# Nanobody mutations at the interface with a DUF211 domain-containing protein

The target is a DUF211 domain-containing protein from Halobacteria.

Target sequence: MAPIRRLVLDVLKPHSPSTVEFAREVAASTGVAGVNTTLLETDREVQNLRIIAEGEDIDVDEVERRIGDLGGTVHSIDEVVAGERLVEYRDQPQDWSPS

Starting nanobody, numbered sequentially along the chain: QVQLVESGGGLVQAGGSLRLSCAASGRTSIIKSNAWFRQAPGKEREFVAAVNVDGNTNYADSVKGRFTISRDNAKNTVFLQMNSLKPEDTAVYYCAAMKANLLGRRERWYDYWGQGTQVTVSS

Predicted complex (target, then binder):
């Protein structure tokens, strides 16, 4: 199977534990070399994180499990990069407006 | 795959009461939180109330004390008891559900939606 090299996750979490704890826990996952977490939105009960994980062969199930153990939920998987060659997203039109 | 169906809407005079129901079918075990939203004509959809599997609840300030959300786990049905209704409560009411065990207030958190049921409160 092709290795998973990058994941971009949309995660919903309670206010506790912190964003720092989520970043550390995801970074501890097998095959993850680095993690960036960004708080995108919040309301009184919910924090929405973007979690970017990169590595050479990410264990996606372990990443999701660790997020779940902290009370988080993966709302969507927004980007996946698989294979030996890293393929990056290129800019696309801001808005697709048919004329 | 989850389907939500609302019922119980209708016309009521100000000061009256209505009880909305939301029946869930399909893979209902993945639902960890339910909510009601409402939308008046020409306005954005707004949060009304939420309940999670632990029985915790959250209410919009405008309905607190008048509306009660509840869930019958045996029937996979969520209710909204609406008392002391005002003309301002006139809207289409939508049932929503999500996989997260959270009491979120933003519509974009919710994965599953019903078709809506009309509530009209006359003066």
């Amino acid at each position: 199977m092709a290795p998973i090299r990058r994941l971009v996750l949309d995660v919903l979490k309670p206010h506790s534990p912190s964003t720092v704890e989520f970043a550390r826990e995801v970074a501890a996952s097998t095959g993850v070399a680095g993690v960036n977490t960004t708080l995108l939105e919040t309301d009184r009960e919910v924090q929405n994180l973007r979690i970017i994980a990169e590595g050479e062969d990410i264990d996606v199930d372990e990443v999701e499990r660790r997020i779940g153990d902290l009370g988080g939920t993966v709302h969507s998987i927004d980007e996946v990069v698989a294979g030996e060659r890293l393929v990056e997203y290129r800019d696309q039109p801001q808005d697709w407006s048919p004329s | 795959q989850v389907q939500l169906v609302e019922s119980g809407g209708g016309l009521v005079q100000a000061g009256g009461s209505l009880r909305l129901s939301c029946a869930a079918s399909g893979r209902t075990s993945i639902i960890k939180s339910n909510a009601w939203f409402r939308q008046a004509p020409g306005k954005e959809r707004e949060f009304v109330a939420a309940v999670n599997v632990d029985g915790n609840t959250n209410y919009a300030d405008s309905v607190k004390g008048r509306f009660t959300i509840s869930r019958d786990n045996a029937k996979n049905t969520v209710f909204l008891q609406m008392n002391s209704l005002k003309p301002e409560d006139t809207a289409v009411y939508y049932c929503a559900a999500m996989k997260a065990n959270l009491l979120g207030r933003r519509e974009r958190w919710y994965d599953y939606w019903g078709q809506g049921t009309q509530v009209t409160v006359s003066s």

All structures and effects described here are computational predictions, evaluated at the binding interface rather than measured.

## L102→M and R105→Y

In the binder's CDR3 loop, L102 rests against target L12, K13, P14 and V46, while R105 hydrogen-bonds through its backbone to target D43 and lies against the like-charged R44. With mutations L102→M and R105→Y, predicted target binding is essentially preserved.

Methionine, flexible and hydrophobic, keeps leucine's partners. Tyrosine retains the backbone bond and lies along target D43, R44 and E45, and binder R106 gains a backbone bond to D43. The starting design remains the template, the best design so far.

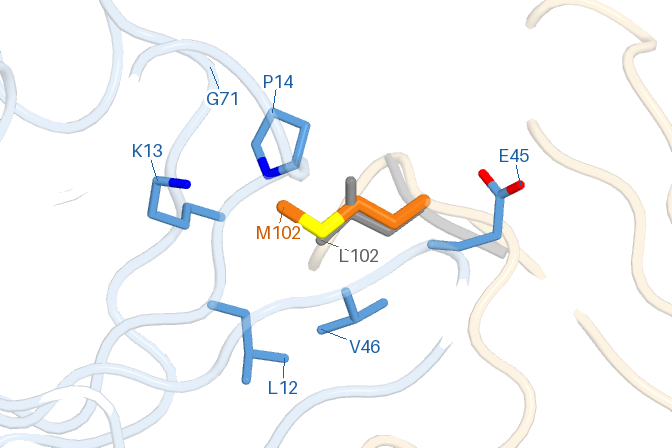
L102→M near target L12, K13, P14 and V46, with the old side chain gray, the new one orange and target residues blue. In every panel, a dashed line is a polar contact in that particular model; the text goes by what most predictions agree on, which may be fewer bonds.

## R106→N

Binder R106, in CDR3, lies against target E41 and forms a salt bridge with it. The R106→N form is predicted to grip the target about as tightly as the template.

Asparagine hydrogen-bonds to E41, which may compensate for the salt bridge, although binder R108 loses its hydrogen bond to target N48. The mutation is not kept.

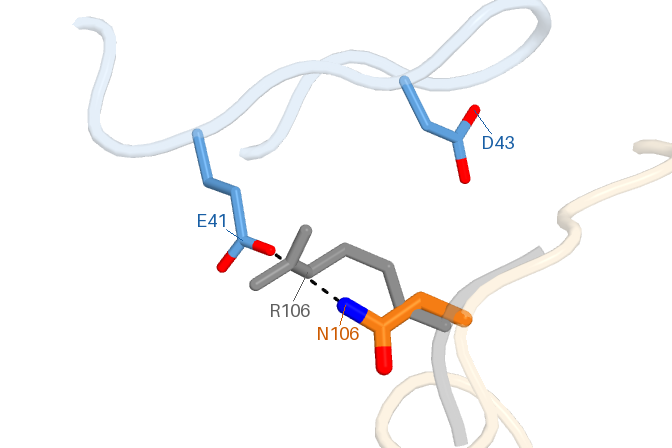
R106→N beside target E41 and D43.

## A100→L

Binder A100, in CDR3, sits against the target's strand residues L12 and T73. Judged against the template, A100→L confers greatly diminished predicted binding.

The complex cannot be modelled reliably, suggesting too little room for leucine. Alanine stays.

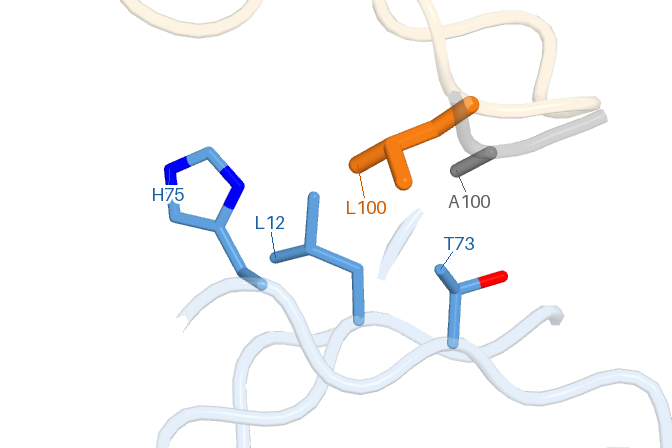
A100→L near target L12, T73 and H75.

## L102→W and R108→S

Binder L102 covers the target patch around P14. R108, also in CDR3, forms salt bridges with target D10 and E41 and a hydrogen bond with N48. When introduced together, L102→W and R108→S severely impair predicted binding.

No dependable pose emerges. Tryptophan's bulk, the loss of arginine's charge, or both could be responsible, and neither mutation is kept.

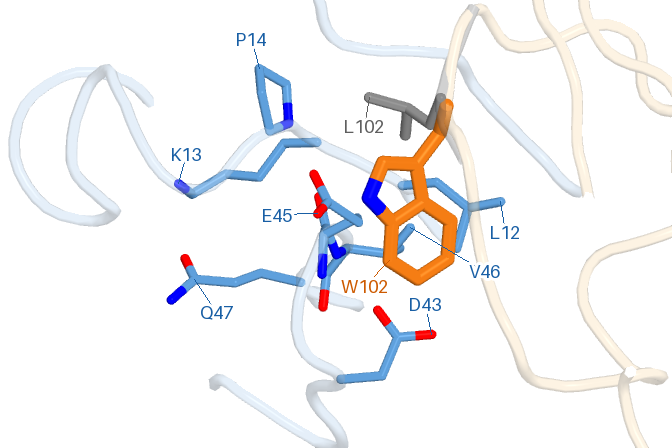
L102→W near target L12, K13, P14 and V46, with the variant overlaid on the template's pose.

## L102→Q

This candidate changes only binder L102, which touches target L12, K13, P14 and V46. The L102→Q variant should bind far less tightly than the template.

Its placement is uncertain. Glutamine resembles methionine in size, so its polar amide is the likely liability on this largely nonpolar patch. Leucine stays.

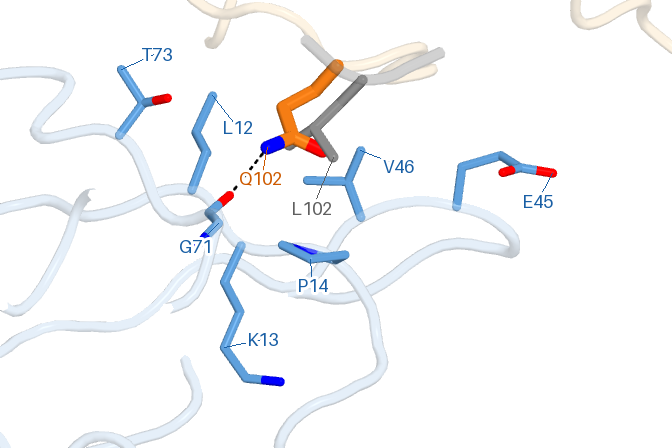
L102→Q near target L12, K13, P14 and V46.

## L102→F

Phenylalanine now replaces binder L102 at the same patch. For mutant L102→F, predicted target binding is sharply diminished.

The model settles on no trustworthy arrangement. Hydrophobicity alone appears insufficient, perhaps because a rigid ring cannot fit where leucine and methionine do. The template is unchanged.

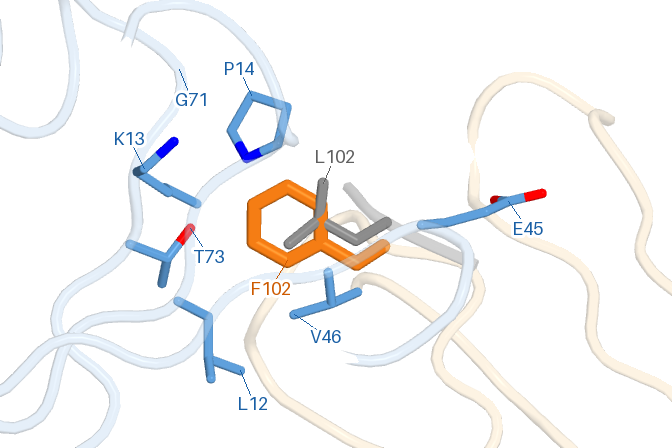
L102→F near target L12, K13, P14 and V46.

## L102→R and D111→K

This candidate alters both binder L102, on the patch around target P14, and CDR3 residue D111, which hydrogen-bonds to target H75. The form carrying L102→R and D111→K is expected to grip the target far less tightly.

No reliable complex results. Arginine would bring positive charge near target K13, and lysine cannot accept a hydrogen bond as aspartate can, but their effects cannot be separated. Both are discarded.

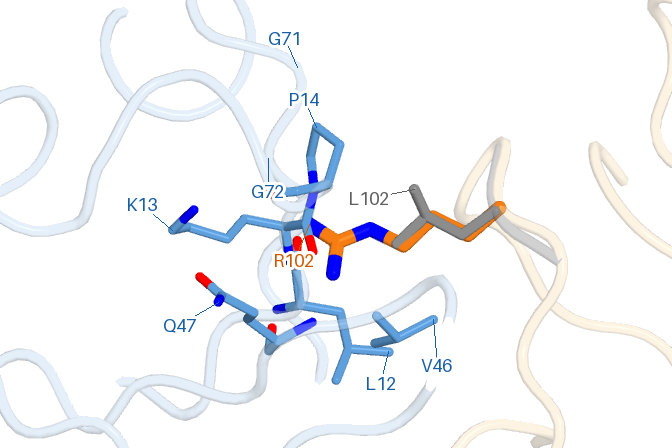
L102→R near target L12, K13, P14 and V46, with the variant overlaid on the template's pose.

## E107→A

Binder E107 lies in CDR3 but has no consistent contact with the target. Relative to the template, E107→A confers improved predicted binding.

Alanine makes no steady contact either, but binder W109 gains a hydrogen bond to target N48. The effect is probably indirect: the loop may settle differently, or benefit from carrying less negative charge toward an acidic surface. This candidate becomes the template.

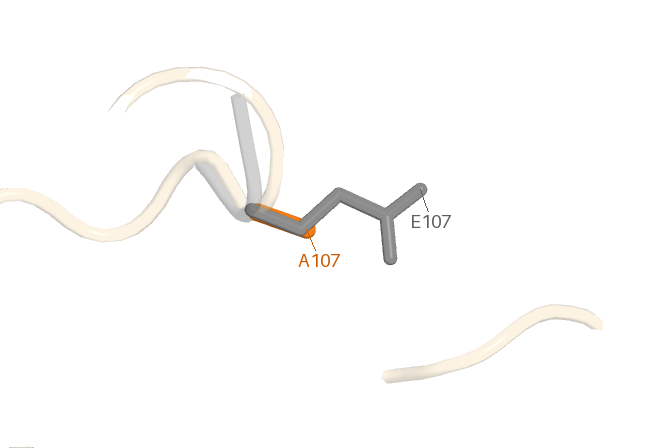
E107→A, with no target residue close enough to be drawn.

## R106→N with A107 in place

In the new template, binder R106 lies against target E41, forms a salt bridge with it and hydrogen-bonds to the backbone of target T42. Introduced into this binder, R106→N impairs predicted binding.

Asparagine hydrogen-bonds to E41 and, through its backbone, to target D43. However, binder R108 loses its salt bridge to target D10, and binder W109 its bond to target N48. A mutation tolerated earlier thus appears costly once more contacts depend on the arginine. R106 stays.

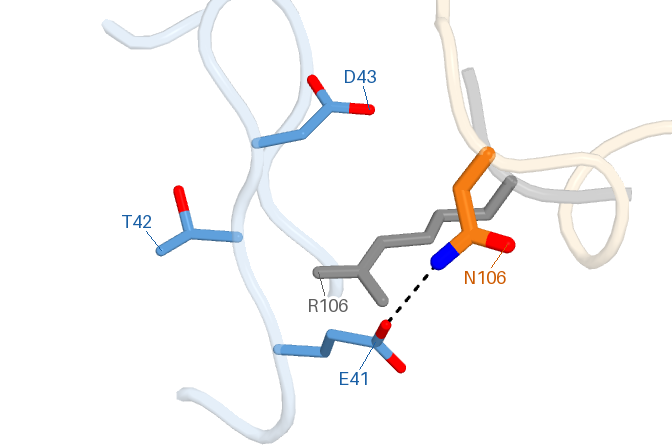
R106→N beside target E41, T42 and D43.

## L102→F and L103→M

Binder L102 covers the patch around target P14, and its CDR3 neighbor L103 leans on target E45. The variant with L102→F and L103→M should bind much less tightly than the template.

Its pose is unresolved. Phenylalanine alone had the same effect on the starting design, so little can be inferred about methionine at 103. Neither is kept.

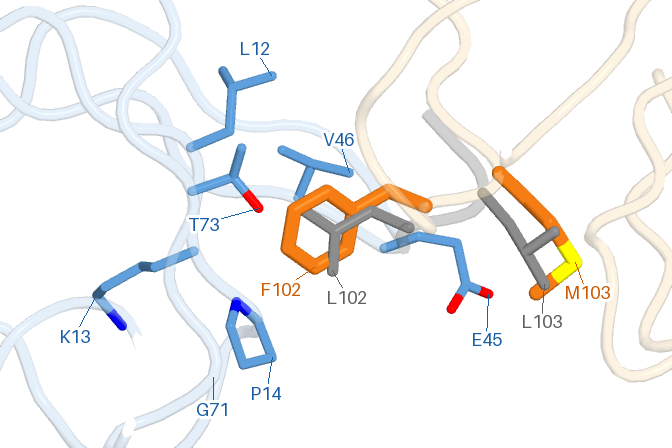
L102→F and L103→M near target L12, P14, E45 and V46.

## S33→G and L103→V

Binder S33, in CDR1, has no steady target contact, whereas L103 touches E45 in a target loop. With mutations S33→G and L103→V, predicted target binding is enhanced.

Valine still touches E45, and glycine makes no lasting contact. The contacts do not explain the gain, and neither mutation can be credited alone. Both enter the template.

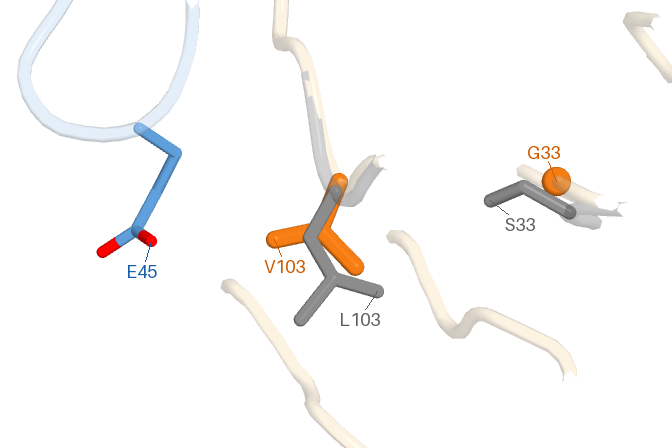
L103→V and S33→G, with target E45 drawn.

## L102→V and D111→S

Binder L102 spans target L12, K13, P14 and V46, and binder D111 hydrogen-bonds to target H75. The form carrying L102→V and D111→S is predicted to hold the target far less tightly.

Valine reaches only P14 and V46, and serine merely grazes H75. Both side chains seem too short, though their shares of the loss are unknown. The template stands.

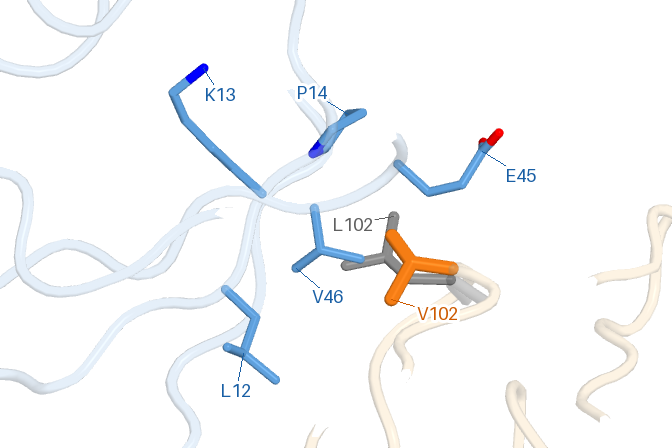
L102→V near target L12, K13, P14 and V46.

## R106→P

Binder R106 lies against target E41 and pairs with its charge. Compared with the template, R106→P confers greatly diminished predicted binding.

The binder cannot be placed with confidence. Proline offers E41 neither a charge nor a hydrogen-bond donor, and may also distort the loop. Arginine is retained.

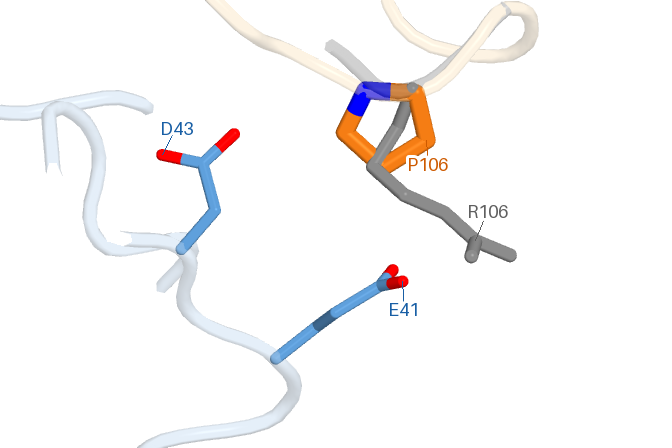
R106→P beside target E41 and D43, with the variant overlaid on the template's pose.

## A100→H

Binder A100 presents its methyl group to target L12 and T73. When introduced into the template, A100→H severely impairs predicted binding.

No convincing pose is found. Histidine and leucine differ in polarity but are both much larger than alanine, which points to crowding. Alanine stays.

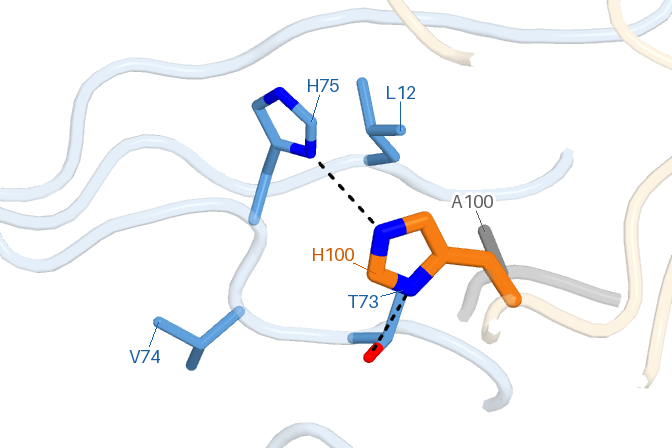
A100→H near target L12, T73, V74 and H75.

## R105→I

In the current template, binder R105 engages the target only through its backbone hydrogen bond to D43. The R105→I variant should bind less tightly than the template.

Isoleucine keeps that bond and rests on D43. Binder R106 gains a hydrogen bond to the backbone of target T42, but binder W109 loses its bond to target N48. That loss, or a purely nonpolar side chain beside a carboxylate, may explain the decline. The mutation is dropped.

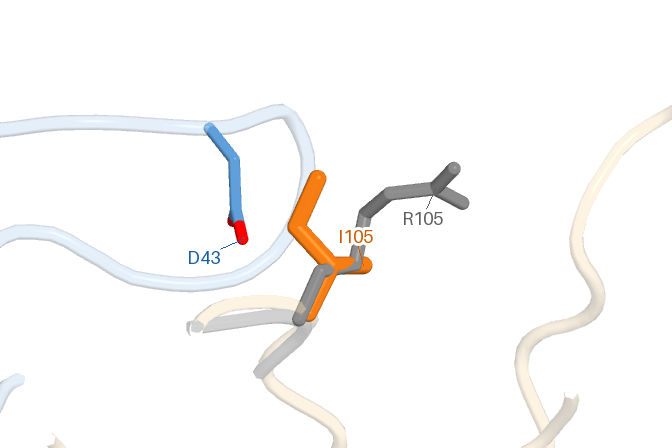
R105→I beside target D43.

## R105→T

Threonine now replaces binder R105, whose backbone bonds to target D43. For mutant R105→T, predicted target binding is enhanced.

Threonine preserves the backbone bond, rests on D43 and adds a side-chain hydrogen bond to it. Since isoleucine is similarly branched, the hydroxyl probably makes the difference. This candidate becomes the template.

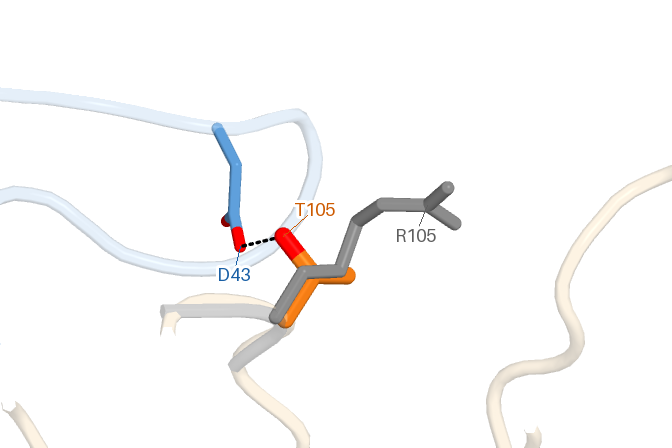
R105→T beside target D43.

## K99→Q

Binder K99, in CDR3, only brushes target T73, V74 and H75. The K99→Q form is expected to grip the target about as tightly as the template.

Glutamine just skims T73, suggesting that this peripheral position contributes little. Lysine stays.

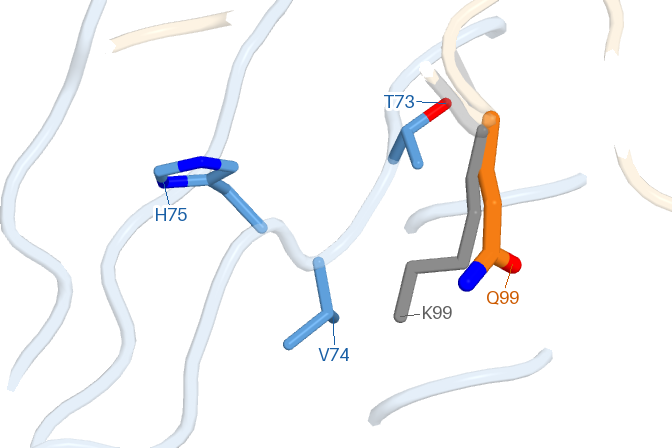
K99→Q near target T73, V74 and H75.

## The resulting design

The best design carries S33→G, L103→V, R105→T and E107→A. Its interface is modelled with confidence, and its predicted binding is far better than that of the starting nanobody.

Final sequence: QVQLVESGGGLVQAGGSLRLSCAASGRTSIIKGNAWFRQAPGKEREFVAAVNVDGNTNYADSVKGRFTISRDNAKNTVFLQMNSLKPEDTAVYYCAAMKANLVGTRARWYDYWGQGTQVTVSS

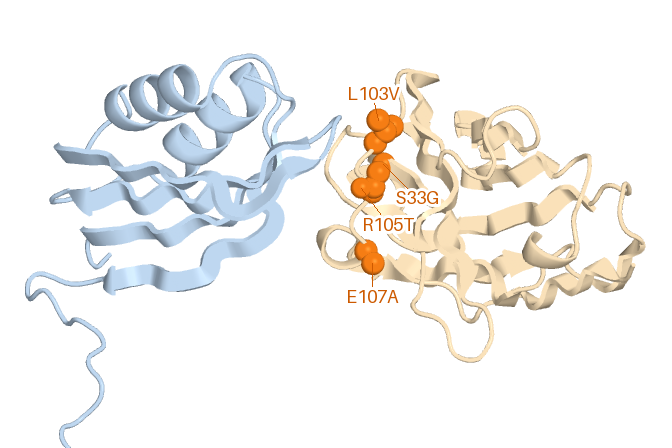
The final complex, with the target pale blue, the binder pale orange and side chains that differ from the start as orange spheres.

## What the predictions favor

CDR3 carries the interface. Against the target's nonpolar surface, the predictions favor a small residue at binder position 100, facing L12 and T73, and a medium-sized aliphatic one at 102, facing L12, K13, P14 and V46. Leucine suits 102, and methionine appears tolerated. Binder W109, never varied, lies across target L12, E41, D43, V46 and N48.

Against the target's acidic residues, the favored side chains are cations and hydrogen-bond donors: binder R106 for E41, R108 for D10 and E41, and T105 for D43. Binder D111 bonds to target H75, although it and R108 were changed only alongside position 102, leaving their individual importance uncertain. Alanine is preferred to glutamate at 107, and G33 and V103 are favored as a pair.

The predictions argue against bulk at 100, aromatic or polar residues at 102, isoleucine at 105 and proline at 106. Asparagine at 106 is also disfavored once A107 is present, and shortening 102 and 111 together is strongly penalized.